Variants of a minibinder against a gammaproteobacterial CSD domain-containing protein

The target is a CSD domain-containing protein from Gammaproteobacteria.

Target sequence: MQTGVVKWFNNAKGYGFILSDIGHVDIFAHYSAIEMEGYRTLKAGQCVSYETVDGAKGLHASHIKLLETVHVPTAQFNDNKQAEPTKRSNLSESAETT

Starting binder sequence: PSPEEQADWRELGSFVMLNDQQEDLRWMIRMEMAIQGANFSKKELIEIYEKMRPIFKEALKEGPSKRVQRAMKILLKELLEVIKRQ

Folding the sequences together gives this model.
Amino acid sequence: MQTGVVKWFNNAKGYGFILSDIGHVDIFAHYSAIEMEGYRTLKAGQCVSYETVDGAKGLHASHIKLLETVHVPTAQFNDNKQAEPTKRSNLSESAETT
Amino acid sequence: PSPEEQADWRELGSFVMLNDQQEDLRWMIRMEMAIQGANFSKKELIEIYEKMRPIFKEALKEGPSKRVQRAMKILLKELLEVIKRQ
Repeated sequence: MQTGVVKWFNNAKGYGFILSDIGHVDIFAHYSAIEMEGYRTLKAGQCVSYETVDGAKGLHASHIKLLETVHVPTAQFNDNKQAEPTKRSNLSESAETT
Repeated sequence: PSPEEQADWRELGSFVMLNDQQEDLRWMIRMEMAIQGANFSKKELIEIYEKMRPIFKEALKEGPSKRVQRAMKILLKELLEVIKRQ
């Protein structure tokens, strides 16, 4: 199982591409490989899980599923969100707003 | 889009899913990126076109339905239009 973000998907064509999370590789996404109810389509920015047909050669996605309920991986980012590492000087507790 | 246009594209996509040649798929990806407006130089666009013509020619020998053939012709025509705008 791999995860990625939909780079674009053309509803009229019924295909598009997923950008893999780890390898940053473009993966071909065909509507027939999408597992959802109703009209099978994707939208740019959606997080998905998928499998590739042939491992290292895998440029075709299969078993594409939306990961919408997974949320953003925010739990770990809350710390970063203290709004900034580059603001280490800020982070060292100086006045939080000035 | 009309049901007939969607059927053409759906069959092209299914045909692509049967393609084992990763290099051919990479060229198809580049072609679609160009059509969608990705930044390619005119030289790169011409290279993509020249690579895609033999790929489609080989695919047309006995494989695809008329739906796939129509979709392939549309893609090549759209790519040529992108090149002309450069």

All structures and binding outcomes described here are computational predictions, and none has been checked by experiment.

Design 1 introduces I29->V and M33->E in helix 2 of the starting binder and L75->Y in helix 4, and computed binding goes down. Originally, binder I29 rests against target F17, while M33 and L75 only graze the target. The variant has no reliable bound model. A glutamate near target D26 may be repelled, but the effects of the mutations cannot be separated. The starting binder remains the parent, meaning the best design so far and the basis for the next.

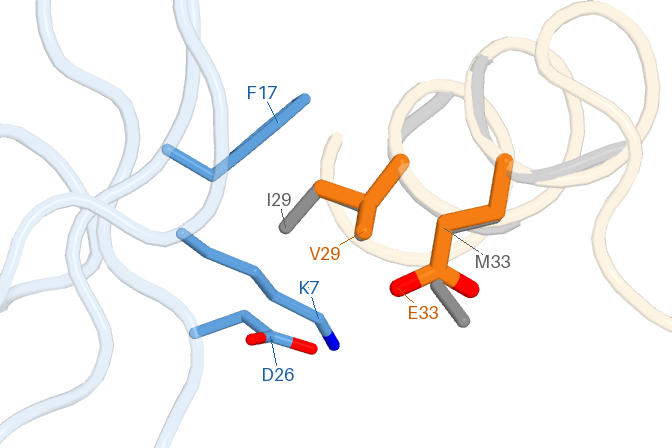
I29->V and M33->E are overlaid on the parent's pose, with old side chains in gray, new ones in orange, and target K7, F17 and D26 in blue. These views use one predicted model apiece and draw its polar contacts as dashes; some don't hold up in repeat predictions, and the text doesn't count them.

Design 2 combines W9->K, L25->F and I35->V, which lowers computed binding. In the parent, W9 of helix 1 lies against target A12 and K13, and L25 of helix 2 against target L59 and H60; I35 makes little contact. The variant cannot be placed with confidence. One possible cause is the new positive charge beside target K13.

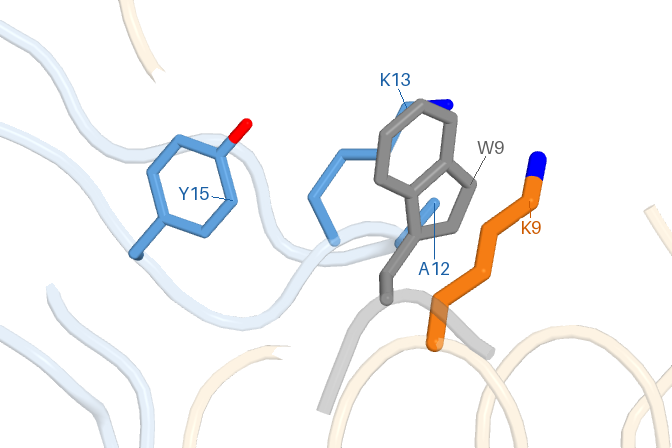
W9->K is shown with target A12, K13 and Y15.

With W9->Y and A38->G, design 3 leaves computed binding about level. The tyrosine keeps the contact with target K13 but not A12, which binder Q6 now meets. Binder position 38 is a loop residue with no persistent contact. A smaller aromatic ring appears adequate beside the lysine, but the parent is retained.

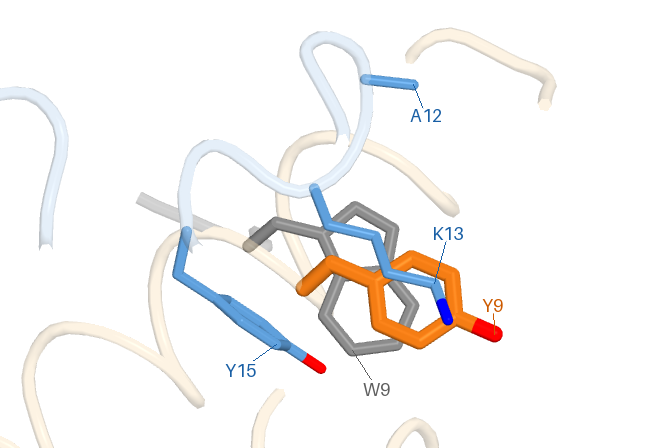
W9->Y is shown with target A12, K13 and Y15.

Design 4 carries G13->N and S14->N in helix 1, and computed binding falls. The parent's G13 sits just within reach of target Y15, F28 and H30, and the backbone of its S14 hydrogen-bonds to H30. No dependable complex is predicted. A side chain in place of glycine may keep the helix from approaching these rings.

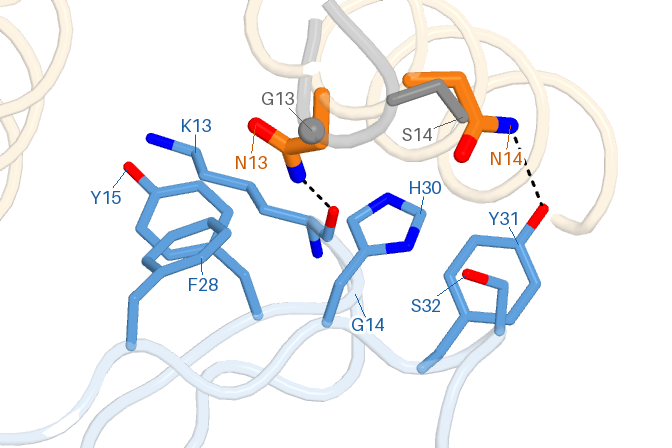
G13->N and S14->N appear with target residues including Y15, F28 and H30.

The mutations P1->I, W9->E and E32->V in design 5 bring computed binding down. In the parent, P1 and W9 cover target A12, while E32 of helix 2 lies against target W8, Y15 and F17, forms a salt bridge with K13 and hydrogen-bonds to Y15. Valine can make neither polar interaction, and the ring at binder position 9 is also gone. Either loss could matter, as the variant's pose is uncertain.

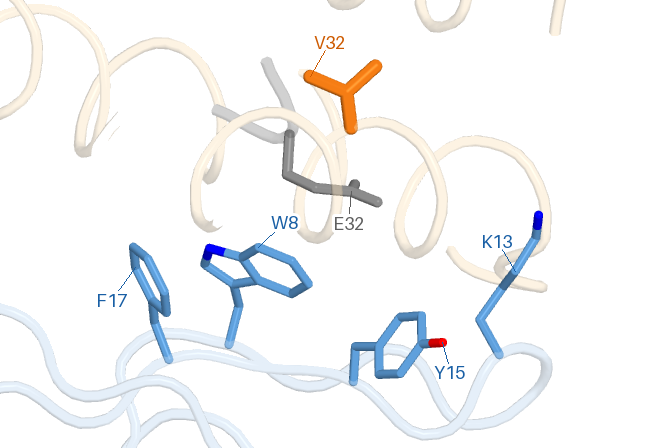
E32->V is shown with target W8, K13, Y15 and F17.

Design 6 pairs Q21->S with I29->N, and computed binding goes up sharply. Like the isoleucine, binder N29 rests on target F17, but it adds hydrogen bonds to target W8 and D26. An amide can both accept and donate hydrogen bonds, which suits a site between an indole and a carboxylate. This probably matters more than loop residue S21, which only brushes target K57, although neither mutation is tested alone. Elsewhere, binder R10 and Q22 gain hydrogen bonds to the target backbone at N11 and L59, respectively, and binder M28 reaches target Y15, while some packing on target K57 and L59 is lost. This design becomes the parent.

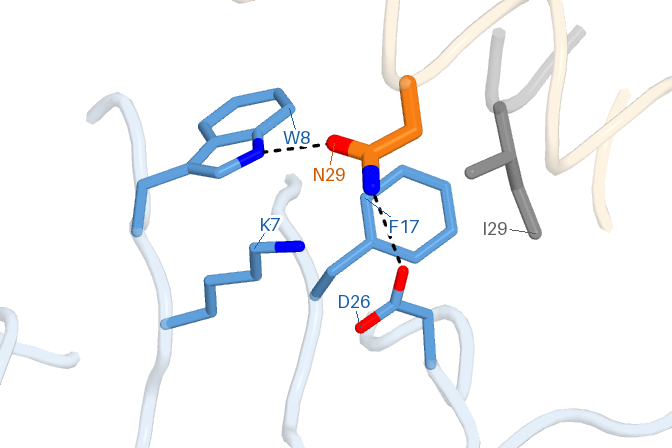
I29->N is shown with target K7, W8, F17 and D26.

The single mutation M28->F in design 7 raises computed binding. The methionine in helix 2 touches only target Y15, whereas phenylalanine spans Y15 and F17. A rigid ring likely fits this aromatic surface better, enough to outweigh the loss of the bond from binder R10 to target N11. The mutation is carried forward.

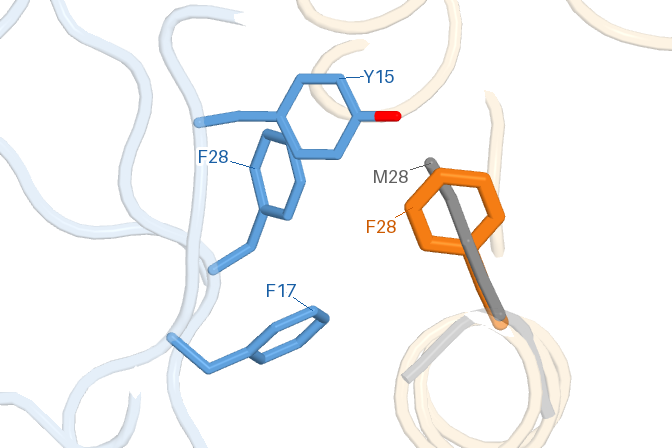
Binder M28->F appears with target Y15, F17 and F28.

In design 8, Q6->E, S14->E and E23->K reduce computed binding. In helix 1, position 6 exchanges its hydrogen bond to target Y39 for one to Y31, and position 14 gives up its backbone bond to target H30 to lie against target F28 and K57. Binder R10 loses its contacts with target H30, Y31 and Y39. Binder position 23 stays off the interface, so the rearranged helix 1 contacts are the likelier cause.

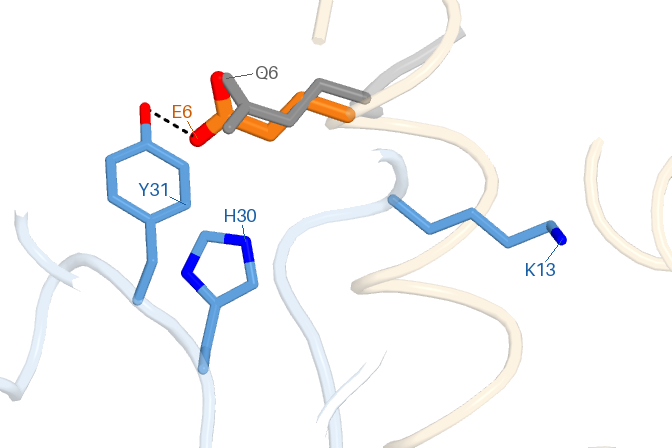
Q6->E is shown with target K13, H30 and Y31, with the parent overlaid on the new pose.

Design 9 makes only L75->F, and computed binding drops steeply. The leucine in helix 4 has marginal contact with target K13 and Y15, yet its replacement leaves no trustworthy pose. These contacts do not explain so large an effect; the bulkier ring may disturb the binder's own helix packing.

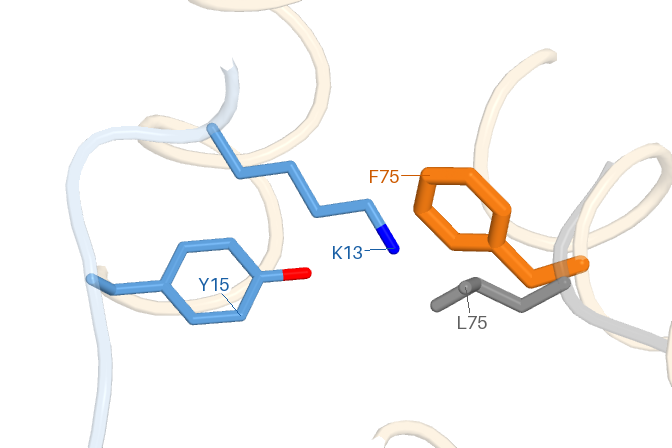
L75->F is overlaid on the parent's pose beside target K13 and Y15.

Design 10 combines N19->S, Q22->Y and F28->V, with a large fall in computed binding. Binder V28 no longer reaches target Y15 and F17. Binder Y22 lies against target V25 and L59 but lacks the glutamine's hydrogen bonds to the target backbone at D26 and L59. Although binder S19 gains a backbone bond to target H60, binder M17 loses contact with that residue and R10 loses its bond to target H30. The losses in helix 2 plausibly account for much of the decline.

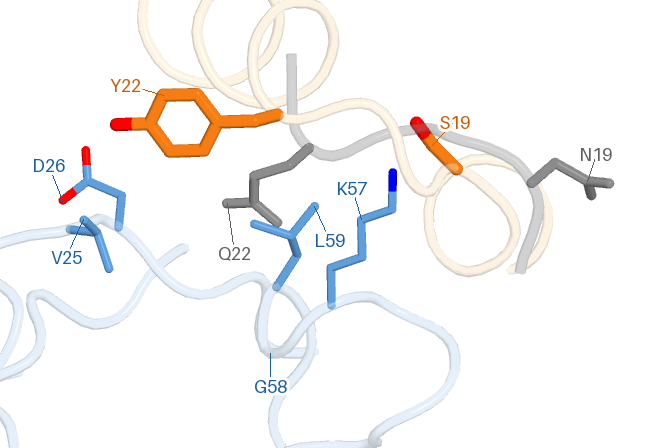
Q22->Y and N19->S appear with target V25, D26, K57, G58 and L59.

Design 11 tests S14->E alone, and computed binding is essentially unchanged. The hydrogen bond to target H30 persists, consistent with its coming from the binder's backbone. This suggests that the decline in design 8 depends on its other mutations or on the combination. Design 7 remains the parent.

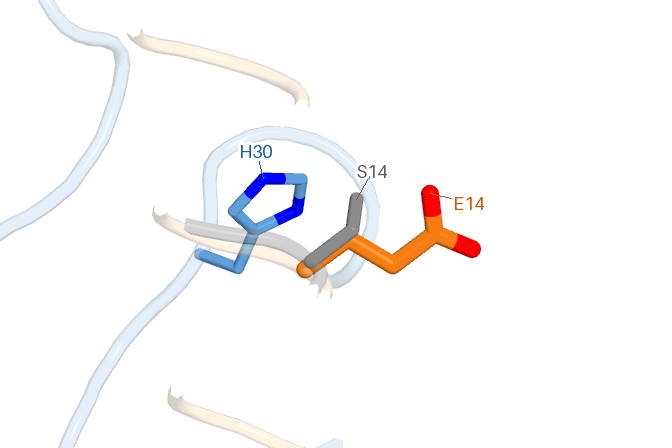
S14->E is shown with target H30.

With L18->Q, D20->L and E32->D in design 12, computed binding goes up. The shorter D32 preserves the glutamate's packing against target W8 and Y15, its salt bridge with K13 and its hydrogen bond to Y15. Binder position 18 remains out of contact, and loop position 20 still only skims target K57 and G58. The contacts therefore leave the gain unexplained. All three mutations pass into the new parent.

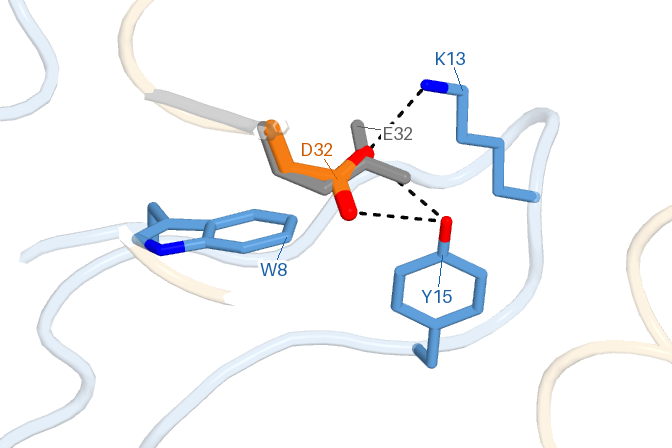
E32->D is shown with target W8, K13 and Y15, with the preceding parent overlaid on the new pose.

Design 13 introduces R10->K, G13->Y and L75->M, and computed binding goes down markedly. The parent's R10 lies along target Y31 and bonds through its backbone to target H30, while G13 and L75 touch the target only lightly. No convincing bound arrangement emerges. As in design 4, crowding at binder position 13 is a reasonable but unisolated explanation.

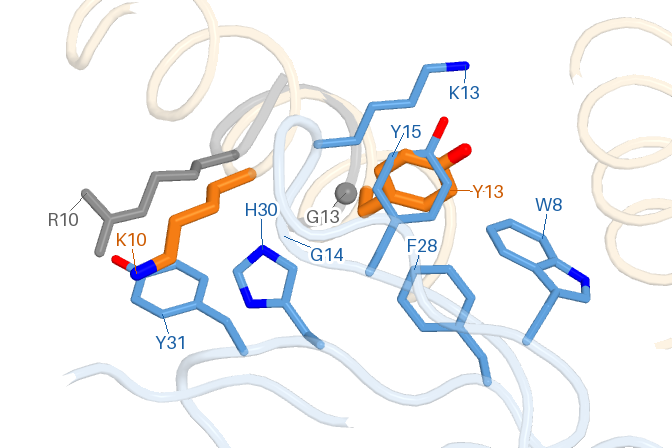
R10->K and G13->Y are overlaid on the parent's pose near target Y15, F28, H30 and Y31.

In design 14, N19->E, D32->F and Q36->Y greatly lower computed binding. The parent's D32 and Q36 both meet target W8 from helix 2, and its N19 is peripheral. Phenylalanine cannot reproduce the aspartate's bonds to target K13 and Y15, and two added rings may crowd W8, although there is no reliable pose to confirm this.

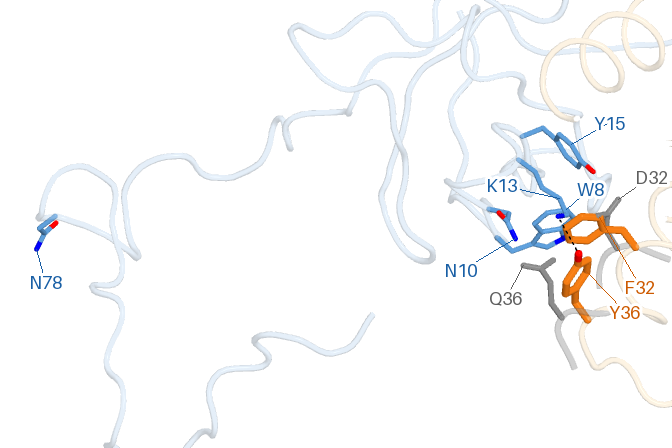
D32->F and Q36->Y appear with target residues including W8, N10, K13 and Y15.

Design 15 carries P1->S, S21->T and N29->S, and computed binding decreases. Binder S29 keeps the hydrogen bond to target W8 and the contact with F17, but seems too short to bond to D26 as well. Binder position 1 loosens from target A12, while position 21 stays marginal. Binder Q22, F28 and Q36 also lose packing against target L59, F17 and W8, respectively, although binder L25 now reaches F17.

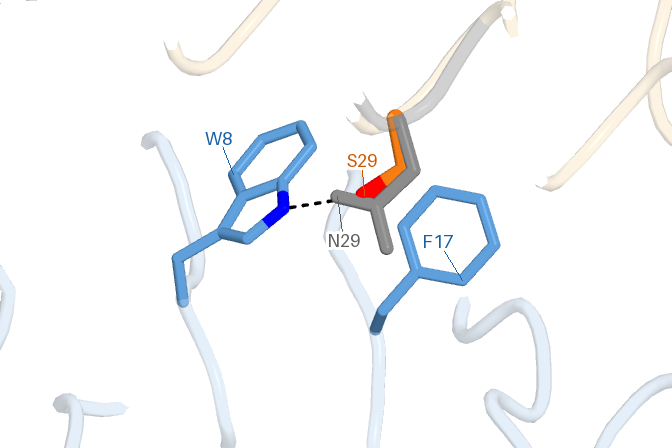
N29->S is shown with target W8 and F17, with the parent overlaid on the new pose.

After Q22->M, D32->N and A38->G in design 16, computed binding holds roughly steady. Binder M22 replaces hydrogen bonds to the target backbone with packing against target G58 and L59. Binder N32 loses the salt bridge to target K13 but keeps the other contacts with W8 and Y15, and G38 stays clear of the target. Binder F28 also gains contact with target F28. The salt bridge thus seems dispensable here, or its loss is offset by new packing. Design 12 remains the parent.

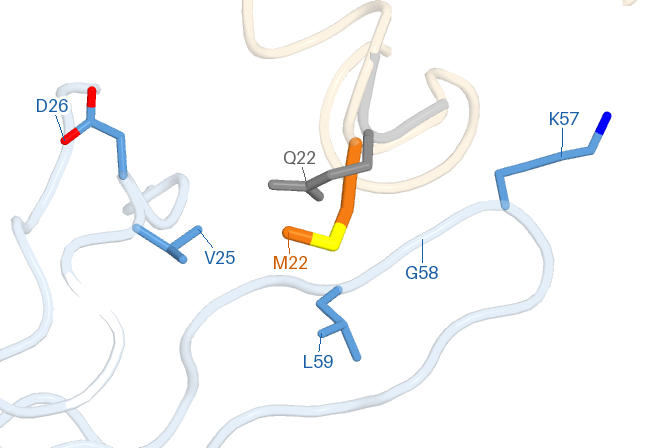
Q22->M is shown with target V25, D26, K57, G58 and L59.

Design 17 combines F28->I, N29->I and N39->L, sending computed binding far down. Binder I28 loses target F17 and scarcely reaches Y15. Binder I29 contacts target W8, Y15, F17 and F28 but forfeits the hydrogen bonds to W8 and D26, while loop position 39 remains unengaged. The binder shifts, and its R10 no longer bonds to target H30. Hydrophobic contact alone appears a poor substitute for the neighboring ring and amide.

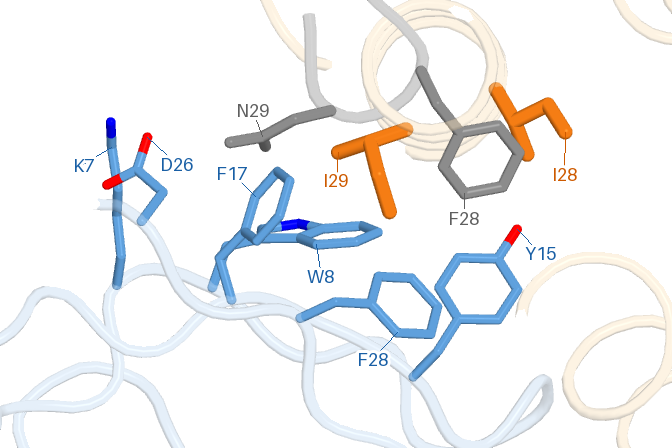
N29->I and F28->I appear with target K7, W8, Y15, F17, D26 and F28.

Design 18 makes N29->V, D32->W and G37->Q, and computed binding falls sharply. The parent's N29 and D32 supply polar bonds to target W8, D26, K13 and Y15, whereas loop residue G37 has no lasting contact. The variant's placement is unresolved, plausibly because both polar anchors become hydrophobic.

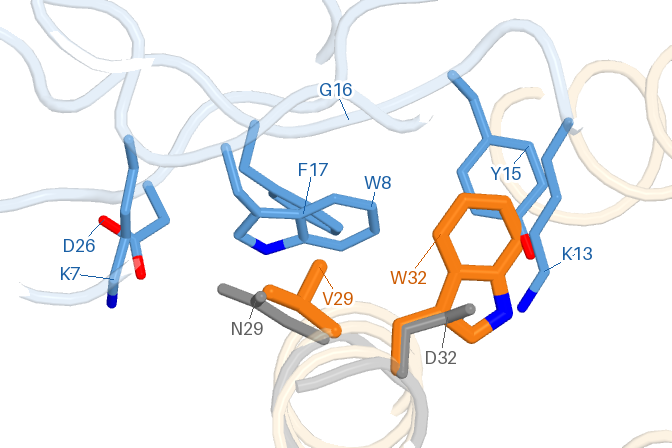
D32->W and N29->V are overlaid on the parent's pose near target W8, K13, Y15, F17 and D26.

The best design overall is design 12, which carries L18->Q, D20->L, Q21->S, M28->F, I29->N and E32->D. Its computed binding is far above that of the starting binder, and its interface is predicted with confidence.

Final binder sequence: PSPEEQADWRELGSFVMQNLSQEDLRWFNRMDMAIQGANFSKKELIEIYEKMRPIFKEALKEGPSKRVQRAMKILLKELLEVIKRQ

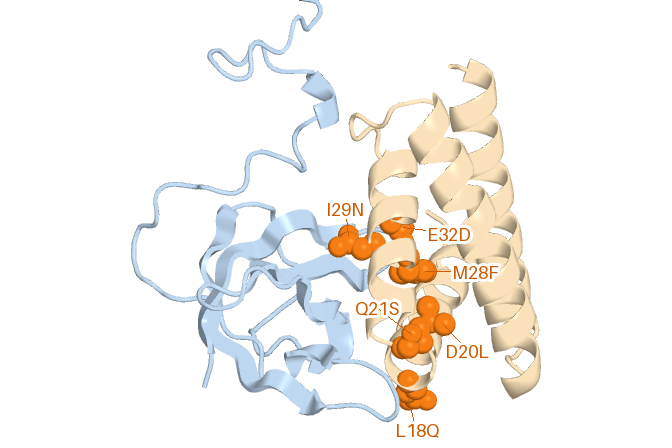
The final complex shows the target in pale blue and the binder in pale orange, with side chains that differ from the start as orange spheres.

The predictions favor a binder that covers the target's aromatic strand residues while pairing with the polar groups among them. In helix 2, this means phenylalanine at position 28 against target Y15 and F17, asparagine at 29 bridging target W8 and D26, and a hydrogen-bonding residue at 32 for target Y15, with aspartate also pairing with K13. Binder Q36 adds packing on target W8, and Q22 bonds to the target backbone at K57 and L59, although methionine is tolerated there in one combination.

In helix 1, the favored designs keep an aromatic residue at position 9 beside target K13, Q6 near target Y39, hydrophobic V16 and M17 on target F28, and backbone bonds from positions 10 and 14 to target H30. The predictions disfavor phenylalanine at binder position 75. On the weaker evidence of combined mutations, they also disfavor enlarging G13, placing a charge at 9, using valine or isoleucine at 28, and making 29 or 32 hydrophobic.